Mutational analysis of an antibody Fv designed against human Contactin-1

The starting design was an antibody Fv that sat across the strands and adjoining loops of a fibronectin type-III domain of human Contactin-1. All structures and binding effects described here were computed, and none was measured.

Target sequence: APTEVGVKVLSSSEISVHWEHVLEKIVESYQIRYWAAHDKEEAANRVQVTSQEYSARLENLLPDTQYFIEVGACNSAGCGPPSDMIEAFTKKAPPS

Starting design: VH: QVQLVQSGAEVKKPGASVKVSCKASGYTFTSYLINWMRQAPGQGLEWMGWIQTDSGDTTYADKFQGRVTFTLDTSISTAYMELSRLRSDDTAVYYCARRNQRRRGLDYWGQGTLVTVSS VL: DVVMTQSPLSLPVTLGQPASISCRSSQSLDLSKSSNSLHWYLQKPGQSPQLLIYLASKRASGVPDRFSGSGSGTDFTLKISRVEAEDVGVYYCMQTLGSTVTFGQGTKLEIK

The predicted pose of the binder on its target:
Amino acid sequence: APTEVGVKVLSSSEISVHWEHVLEKIVESYQIRYWAAHDKEEAANRVQVTSQEYSARLENLLPDTQYFIEVGACNSAGCGPPSDMIEAFTKKAPPS
Amino acid sequence: QVQLVQSGAEVKKPGASVKVSCKASGYTFTSYLINWMRQAPGQGLEWMGWIQTDSGDTTYADKFQGRVTFTLDTSISTAYMELSRLRSDDTAVYYCARRNQRRRGLDYWGQGTLVTVSS
Amino acid sequence: DVVMTQSPLSLPVTLGQPASISCRSSQSLDLSKSSNSLHWYLQKPGQSPQLLIYLASKRASGVPDRFSGSGSGTDFTLKISRVEAEDVGVYYCMQTLGSTVTFGQGTKLEIK
């Protein structure tokens, strides 16, 4: 599983996620799963990046919202165990 | 060693304000939320809200909205809670605690600050 | 807001006997199939609260294995397999789902 997973809240709609690479040769990609606390995990969004990436940007998020994030290392056979779940809160948006 | 150290006990009159400090050490201050709680004598714990230490964004429990303000001085790893227009039923021990992003529990607490509001 | 209800509120126990404390939430605290946003604290007399159990069932560092947590959804339980004198104090459950934090009313454990 990926380690040293961290988050940086960029705005009311974006969160940056970073991790350390899994050193095994069979890793081809990383999958980031994320969902809002008020949604069910089954509705998680996914972002896939190549094994050369150390980060991903989660976009189009709801403002002032708790999100849960997990990172998994993947290949053609599937994904291994995800990282520990980490929380992040998007910033408040200005009144509309 | 993670440690949260709060300012000392205060005695206030009704209508005054109080500002309690919470100085953090032993960890990266901006990586954890600071929560504020209080506990009236003989009563349970009551959450007042939190501050995100990286952005300064605050969330206040509805009961305290409009009377409480959380602030930071990140240069000295310190959070502050100010409660205004004090009433006698604000007499309580006030606590700060940090919130772990993975475990979500309040894993380290300050020692508490007794605020007494009496006429 | 999520309402947290503990029972019992007062729990006299004989030394060496088991104890059980219930916590019920007004909403599900499930975060995933295997993760729950429910935590337990002990406040010993004259002290700040200390974390005992996080995520419903995981023991915090230094917590004796006689303490265990279980439950999911809206129903959670803290168990002490054999109560010792040092276990005296008030136990609180706490939820951290969303942008609020709510404590139960507390359960005062005493040796009878």

Binder residues are marked HC (heavy chain) or LC (light chain) and numbered sequentially along each chain. In CDR-H3, HC Arg99 formed a salt bridge with target Glu87, while HC Gln101 made a backbone-to-backbone hydrogen bond with that residue and lay against target Ile86. HC Arg102 reached target Val5 and Ile86, and HC Arg104 rested on target Phe68 and Glu87. In CDR-H2, HC Trp50 covered target Phe89. Backbone hydrogen bonds ran from HC Thr58 to target Lys92, and from LC Leu31, LC Lys33 and LC Gly98 to target Trp35, Glu41 and Gln66, respectively. Each step was made from, and compared with, the best design so far, called the template.

The first step combined tyrosine in place of HC Asp57 with asparagine in place of HC Arg99, and was predicted to be severely damaging. The aspartate had only grazed target Lys91 and Lys92, whereas the arginine had paired with target Glu87. The variant could not be placed reliably on the target. A short, neutral asparagine cannot preserve a salt bridge, which offered a plausible cause, although the two mutations were not separated.

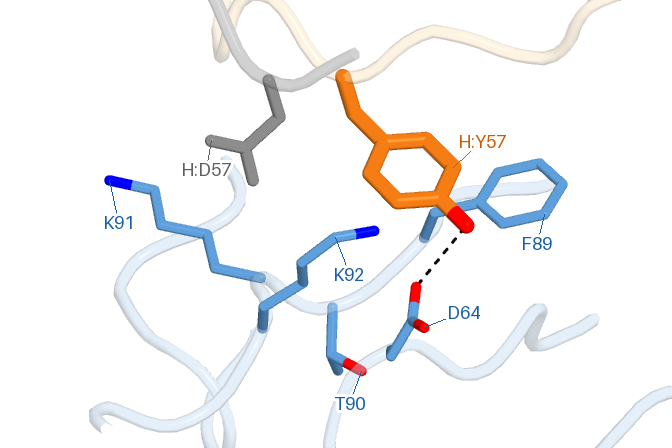
Tyrosine in place of HC Asp57 near target Phe89, Lys91 and Lys92, with the old side chain gray, the new one orange and target residues blue. Dashes in these pictures mark polar contacts in a single prediction; the text counts only contacts that most of the models share.

Glutamate in place of HC Asp57, together with glutamine in place of LC Gly98, was predicted to be damaging. The longer acid lay against target Lys91 and formed a salt bridge with target Lys92, and HC Arg104 gained another with target Glu87. However, LC Gln98 lost the glycine's backbone hydrogen bond to target Gln66 and hardly met that residue. Disturbing CDR-L3 may have cost more than the new charge pairs returned.

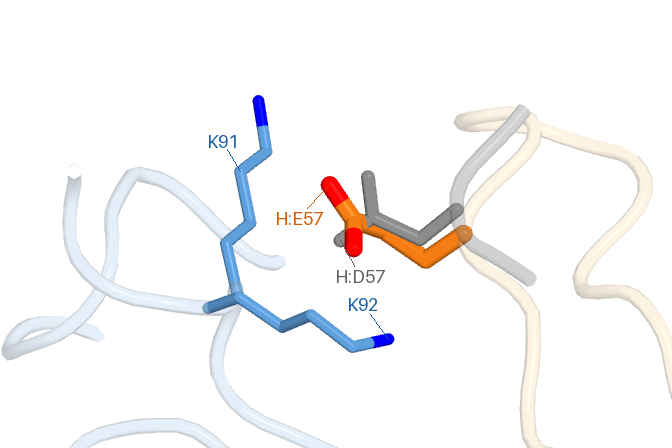
Glutamate in place of HC Asp57, with target Lys91 and Lys92.

The next step introduced serine in place of LC Thr96 and methionine in place of LC Gly98, with a damaging predicted effect. The serine gave up the threonine's faint contact with target Gln66. The methionine settled against target Ala37 and His38, but the backbone bond to target Gln66 was again absent. Glycine may have allowed a loop shape that larger residues disfavored, though it was never replaced alone.

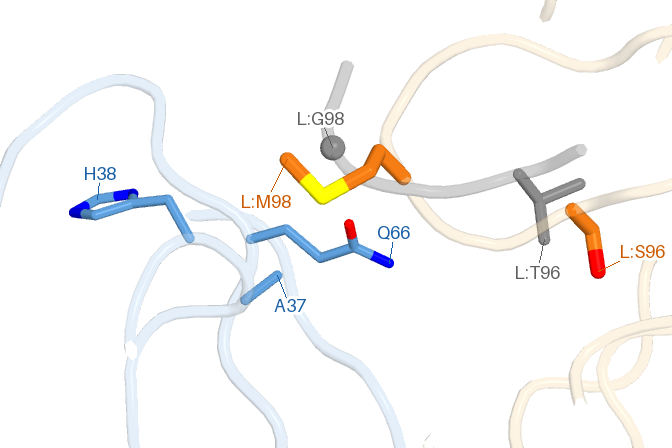
Methionine in place of LC Gly98 and serine in place of LC Thr96, with target Ala37, His38 and Gln66.

Threonine in place of HC Trp50 was predicted to be severely damaging, and the starting design remained the template. The broad indole had rested on target Phe89, and without it no dependable binding arrangement emerged. A small, polar threonine probably could not cover that aromatic ring.

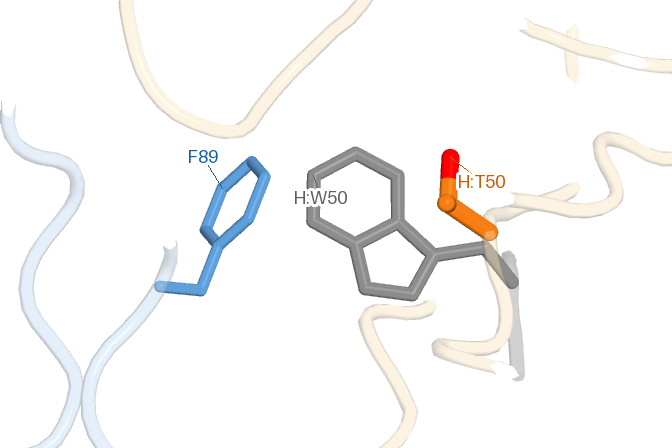
Threonine in place of HC Trp50, beside target Phe89.

Lysine in place of HC Leu33, in CDR-H1, was predicted to be advantageous and entered the template. Both side chains only skimmed target Phe89, so the local contact did not explain the gain. Elsewhere, HC Ser55 met target Lys91 and LC Ser99 met target Phe89, while LC Leu31 left target Met85 and LC Gly98 lost its bond to target Gln66. These exchanges suggested a small shift in how the Fv sat, and indicated that losing the glycine's bond was not always costly.

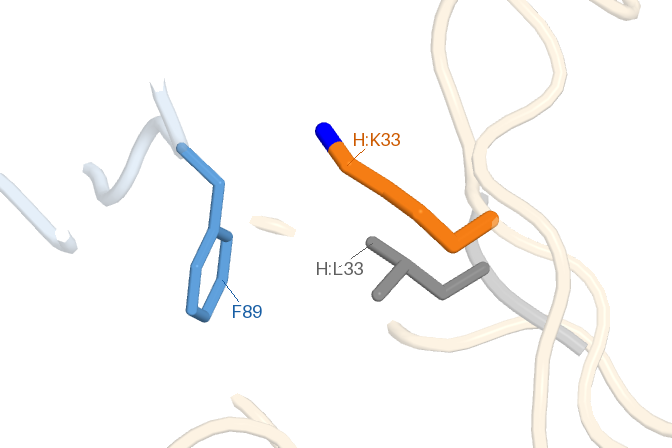
Lysine in place of HC Leu33, beside target Phe89.

With tyrosine in place of HC Trp50, the predicted effect was damaging. The tyrosine made only marginal contact with target Phe89, where tryptophan had been well seated, and renewed contact between LC Leu31 and target Met85 did not compensate. Together with the threonine result, this implied that the position needed the breadth of the indole, which a smaller aromatic ring only partly supplied.

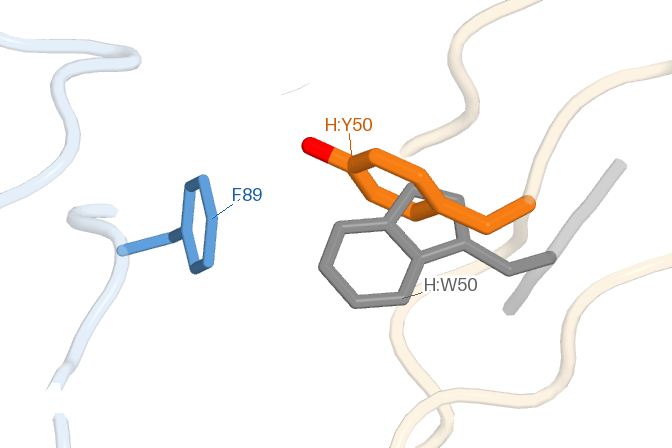
Tyrosine in place of HC Trp50, beside target Phe89.

Isoleucine in place of HC Arg102 was predicted to be tolerated, with no clear change, and was not retained. The hydrogen bond to the backbone of target Val5 disappeared, but isoleucine kept the contact with target Ile86 and added target Asp84, while HC Asp54 reached target Val9. The added packing may have balanced the lost bond.

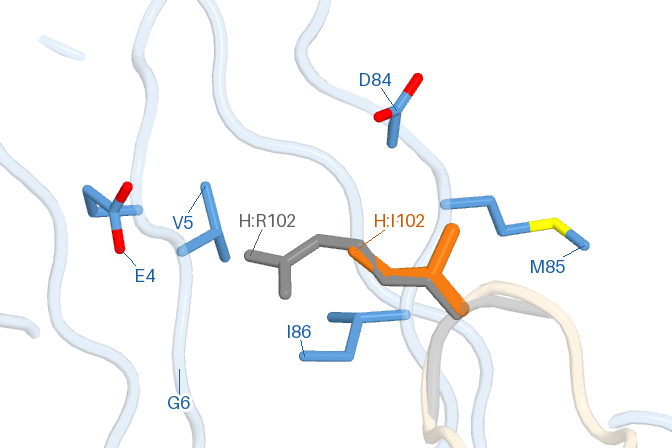
Isoleucine in place of HC Arg102, with target Val5, Asp84, Ile86 and their neighbors.

The following step put phenylalanine in place of HC Arg104, a mutation predicted to be advantageous and carried forward alongside HC Lys33. The ring kept the arginine's contacts with target Phe68 and Glu87 and extended to target Met85 and Ile86. This largely nonpolar patch probably suited an aromatic ring better than a charged guanidinium group, which is costly to remove from water. Meanwhile, LC Leu31 regained its contacts with target Trp35 and Met85, and HC Arg99 came against target Phe89 as LC Ser99 withdrew from it.

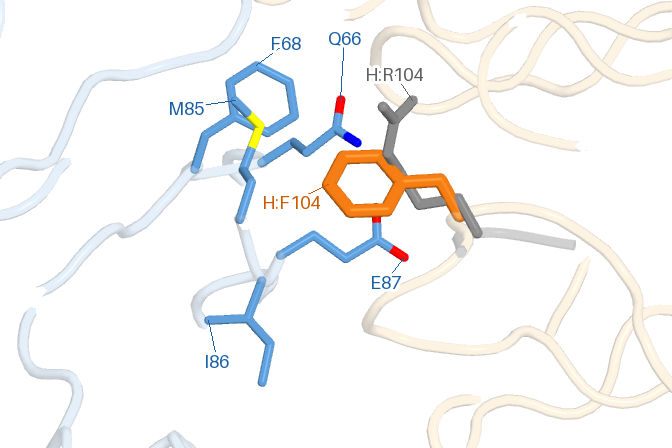
Phenylalanine in place of HC Arg104, with target Phe68, Met85, Ile86 and Glu87.

Aspartate in place of HC Asn100 was predicted to be tolerated and left the template unchanged. Both residues lay at the limit of contact with target Glu87, presumably too loosely engaged for the added negative charge to matter.

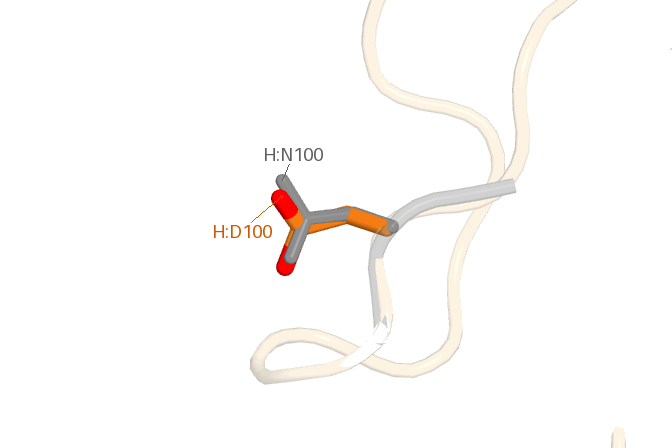
Aspartate in place of HC Asn100, with no target residue close enough to be drawn.

Arginine in place of LC Leu31 was then paired with histidine in place of LC Gly98, and the combination was predicted to be severely damaging. The arginine still lay on target Phe68 and Met85 but lacked the backbone hydrogen bond to target Trp35. The histidine merely brushed target Ala37 and Gln66, without the backbone bond that glycine had recovered in this template. HC Arg99 also parted from target Phe89, and LC Leu97 from target Phe68. Charge on a nonpolar patch, bulk in CDR-L3, or both could have loosened the interface.

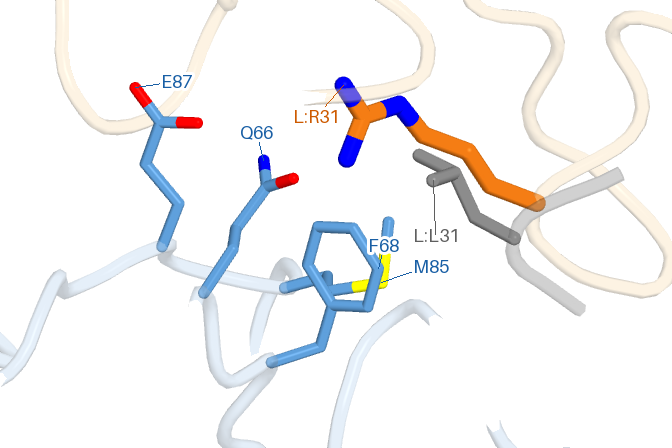
Arginine in place of LC Leu31, with target Gln66, Phe68, Met85 and Glu87.

Aspartate in place of LC Leu31, made alone, was predicted to be damaging. Like arginine, it stayed against target Phe68 and Met85 while the backbone bond to target Trp35 was lost, and added contact between LC Lys33 and target Glu41 did not make up the difference. The likely reading was that this hydrophobic surface accommodated charge poorly.

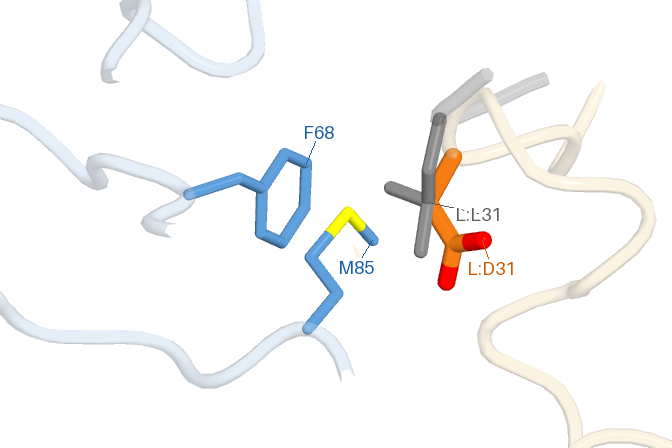
Aspartate in place of LC Leu31, with target Phe68 and Met85.

For tyrosine in place of HC Asn100 with arginine in place of HC Gln101, the predicted effect was severely damaging. The asparagine had been peripheral, but the glutamine had lain against target Ile86 and paired its backbone with that of target Glu87. No reliable model of the complex was obtained, so the new contacts were unknown. Adjacent bulky residues might have distorted CDR-H3, but neither could be singled out.

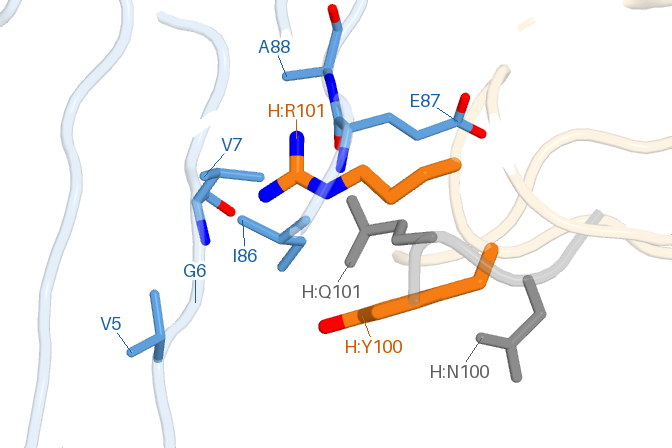
Arginine in place of HC Gln101 and tyrosine in place of HC Asn100, laid onto the template's pose near target Val5, Val7, Ile86 and Glu87.

Valine in place of LC Leu31 and threonine in place of LC Ser99 were together predicted to be advantageous, and both joined the template. Valine, smaller than leucine but still nonpolar, preserved the backbone bond to target Trp35 and the contacts with target Phe68 and Met85. Threonine reached target Asp64 and Phe89, whereas serine had held no consistent contact. LC Leu97 also gained target Ala37, while HC Asp57 no longer rested against target Lys92. This step alone could not apportion the benefit.

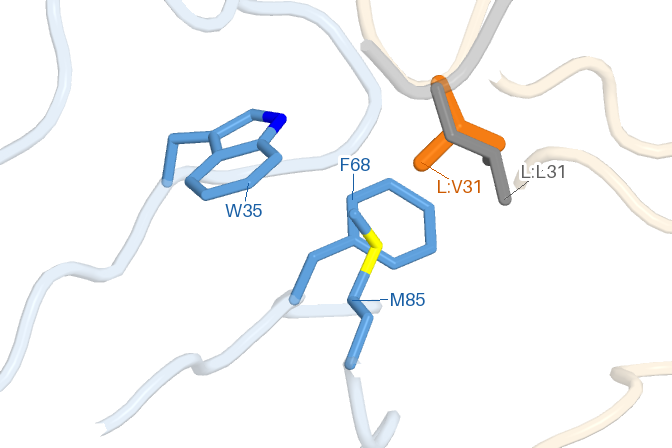
Valine in place of LC Leu31, with target Trp35, Phe68 and Met85.

Asparagine in place of HC Gln101 was predicted to be tolerated and was not adopted. The shorter amide kept both the contact with target Ile86 and the backbone pairing with target Glu87, consistent with the lack of change.

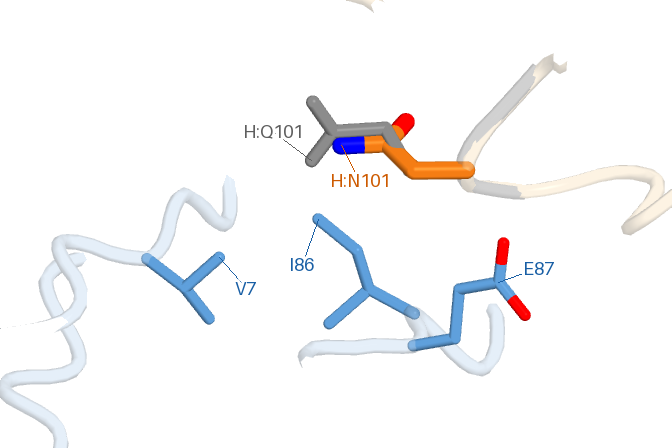
Asparagine in place of HC Gln101, with target Val7, Ile86 and Glu87.

Aspartate in place of HC Asn100 recurred on the newer template and was again predicted to be tolerated, without being kept. As before, neither side chain did more than graze target Glu87.

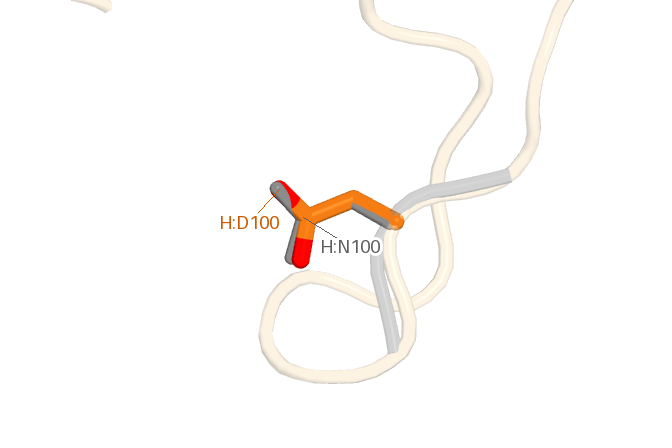
Aspartate in place of HC Asn100, with no target residue within drawing range.

Serine in place of LC Thr99, a return to the original residue, was predicted to be tolerated, and the template kept threonine. The contacts with target Asp64 and Phe89 vanished at no evident cost. Because this variant still carried LC Val31, it pointed to the valine as the likelier source of the earlier gain, even though threonine had made the more obvious new contacts.

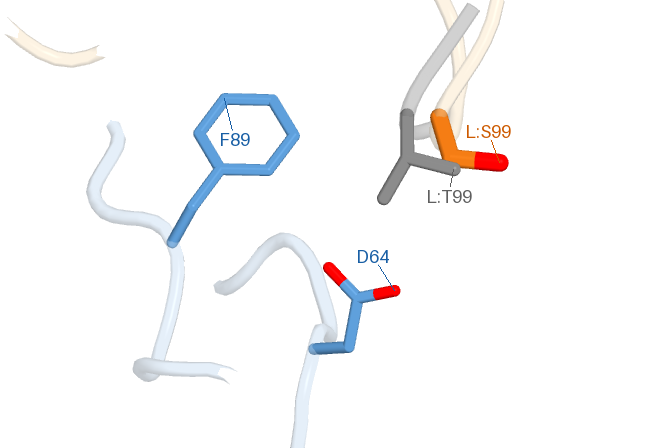
Serine in place of LC Thr99, with target Asp64 and Phe89.

Another step put serine in place of HC Gln101, which was predicted to be tolerated and was not carried forward. The small side chain no longer reached target Ile86, but the backbone bond to target Glu87 survived. LC Thr96 gained a backbone hydrogen bond to target Gln66, and LC Thr99 lost touch with target Asp64. Side-chain packing at HC position 101 thus appeared dispensable.

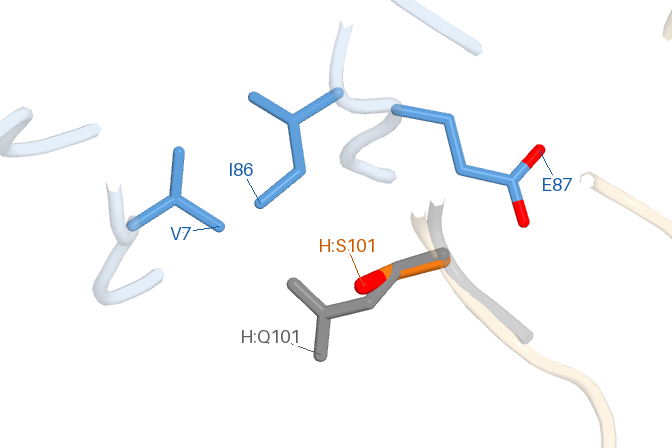
Serine in place of HC Gln101, with target Val7, Ile86 and Glu87.

Tyrosine in place of HC Gln101 was predicted to be tolerated, leaving the template as it stood. The ring lay on target Ile86, which HC Arg102 vacated, and the light-chain contacts shifted as they had with serine. The backbone bond to target Glu87 persisted through small, amide and aromatic side chains, suggesting that this position worked chiefly through its main chain.

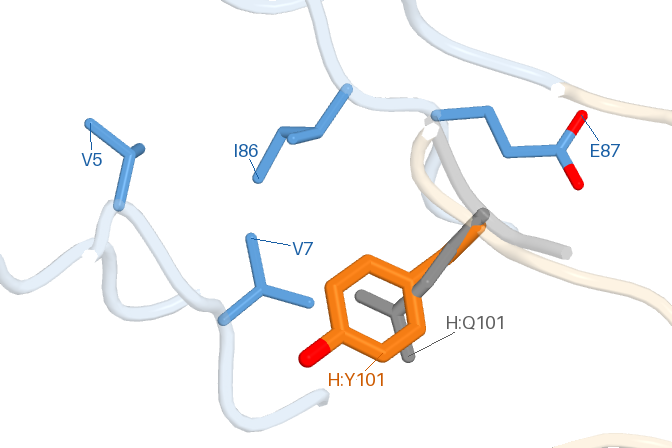
Tyrosine in place of HC Gln101, with target Val5, Val7, Ile86 and Glu87.

The best design overall carried lysine in place of HC Leu33, phenylalanine in place of HC Arg104, valine in place of LC Leu31 and threonine in place of LC Ser99. Together these were predicted to be strongly advantageous relative to the start. The interface was modelled with confidence, and in it HC Lys33 rested against target Phe89.

Final design: VH: QVQLVQSGAEVKKPGASVKVSCKASGYTFTSYKINWMRQAPGQGLEWMGWIQTDSGDTTYADKFQGRVTFTLDTSISTAYMELSRLRSDDTAVYYCARRNQRRFGLDYWGQGTLVTVSS VL: DVVMTQSPLSLPVTLGQPASISCRSSQSLDVSKSSNSLHWYLQKPGQSPQLLIYLASKRASGVPDRFSGSGSGTDFTLKISRVEAEDVGVYYCMQTLGTTVTFGQGTKLEIK

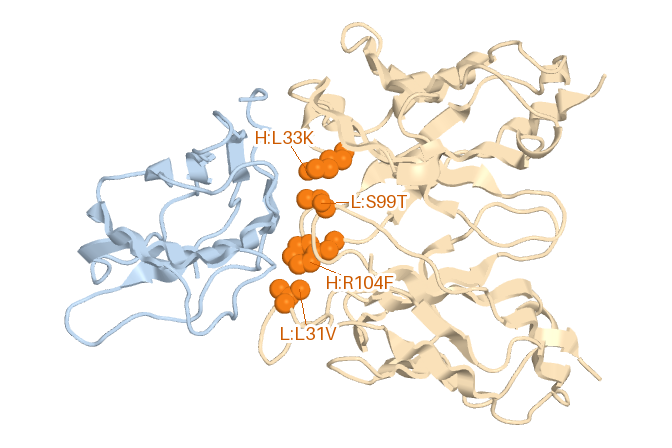
The whole final complex, with the target pale blue, the binder pale orange and the side chains that differ from the start as orange spheres.

Overall, the predictions favored a binder that covered the nonpolar surfaces around target Phe89 and Phe68 while holding the strand at target Glu87. At target Phe89 they favored the large ring of HC Trp50, with lysine preferred to leucine nearby at HC position 33. At target Phe68 and Met85 they favored uncharged, hydrophobic side chains: phenylalanine at HC position 104 and a compact valine at LC position 31. The best design also kept the salt bridge from HC Arg99 and the backbone bond from HC position 101 to target Glu87. HC positions 100, 101 and 102 and LC position 99 accepted the single mutations tried on the later templates without predicted gain.

The predictions argued against shrinking HC Trp50 or placing charge at LC position 31. Less certainly, because the evidence came from paired mutations, they also argued against removing HC Arg99, giving LC Gly98 a large side chain, or enlarging HC positions 100 and 101 together.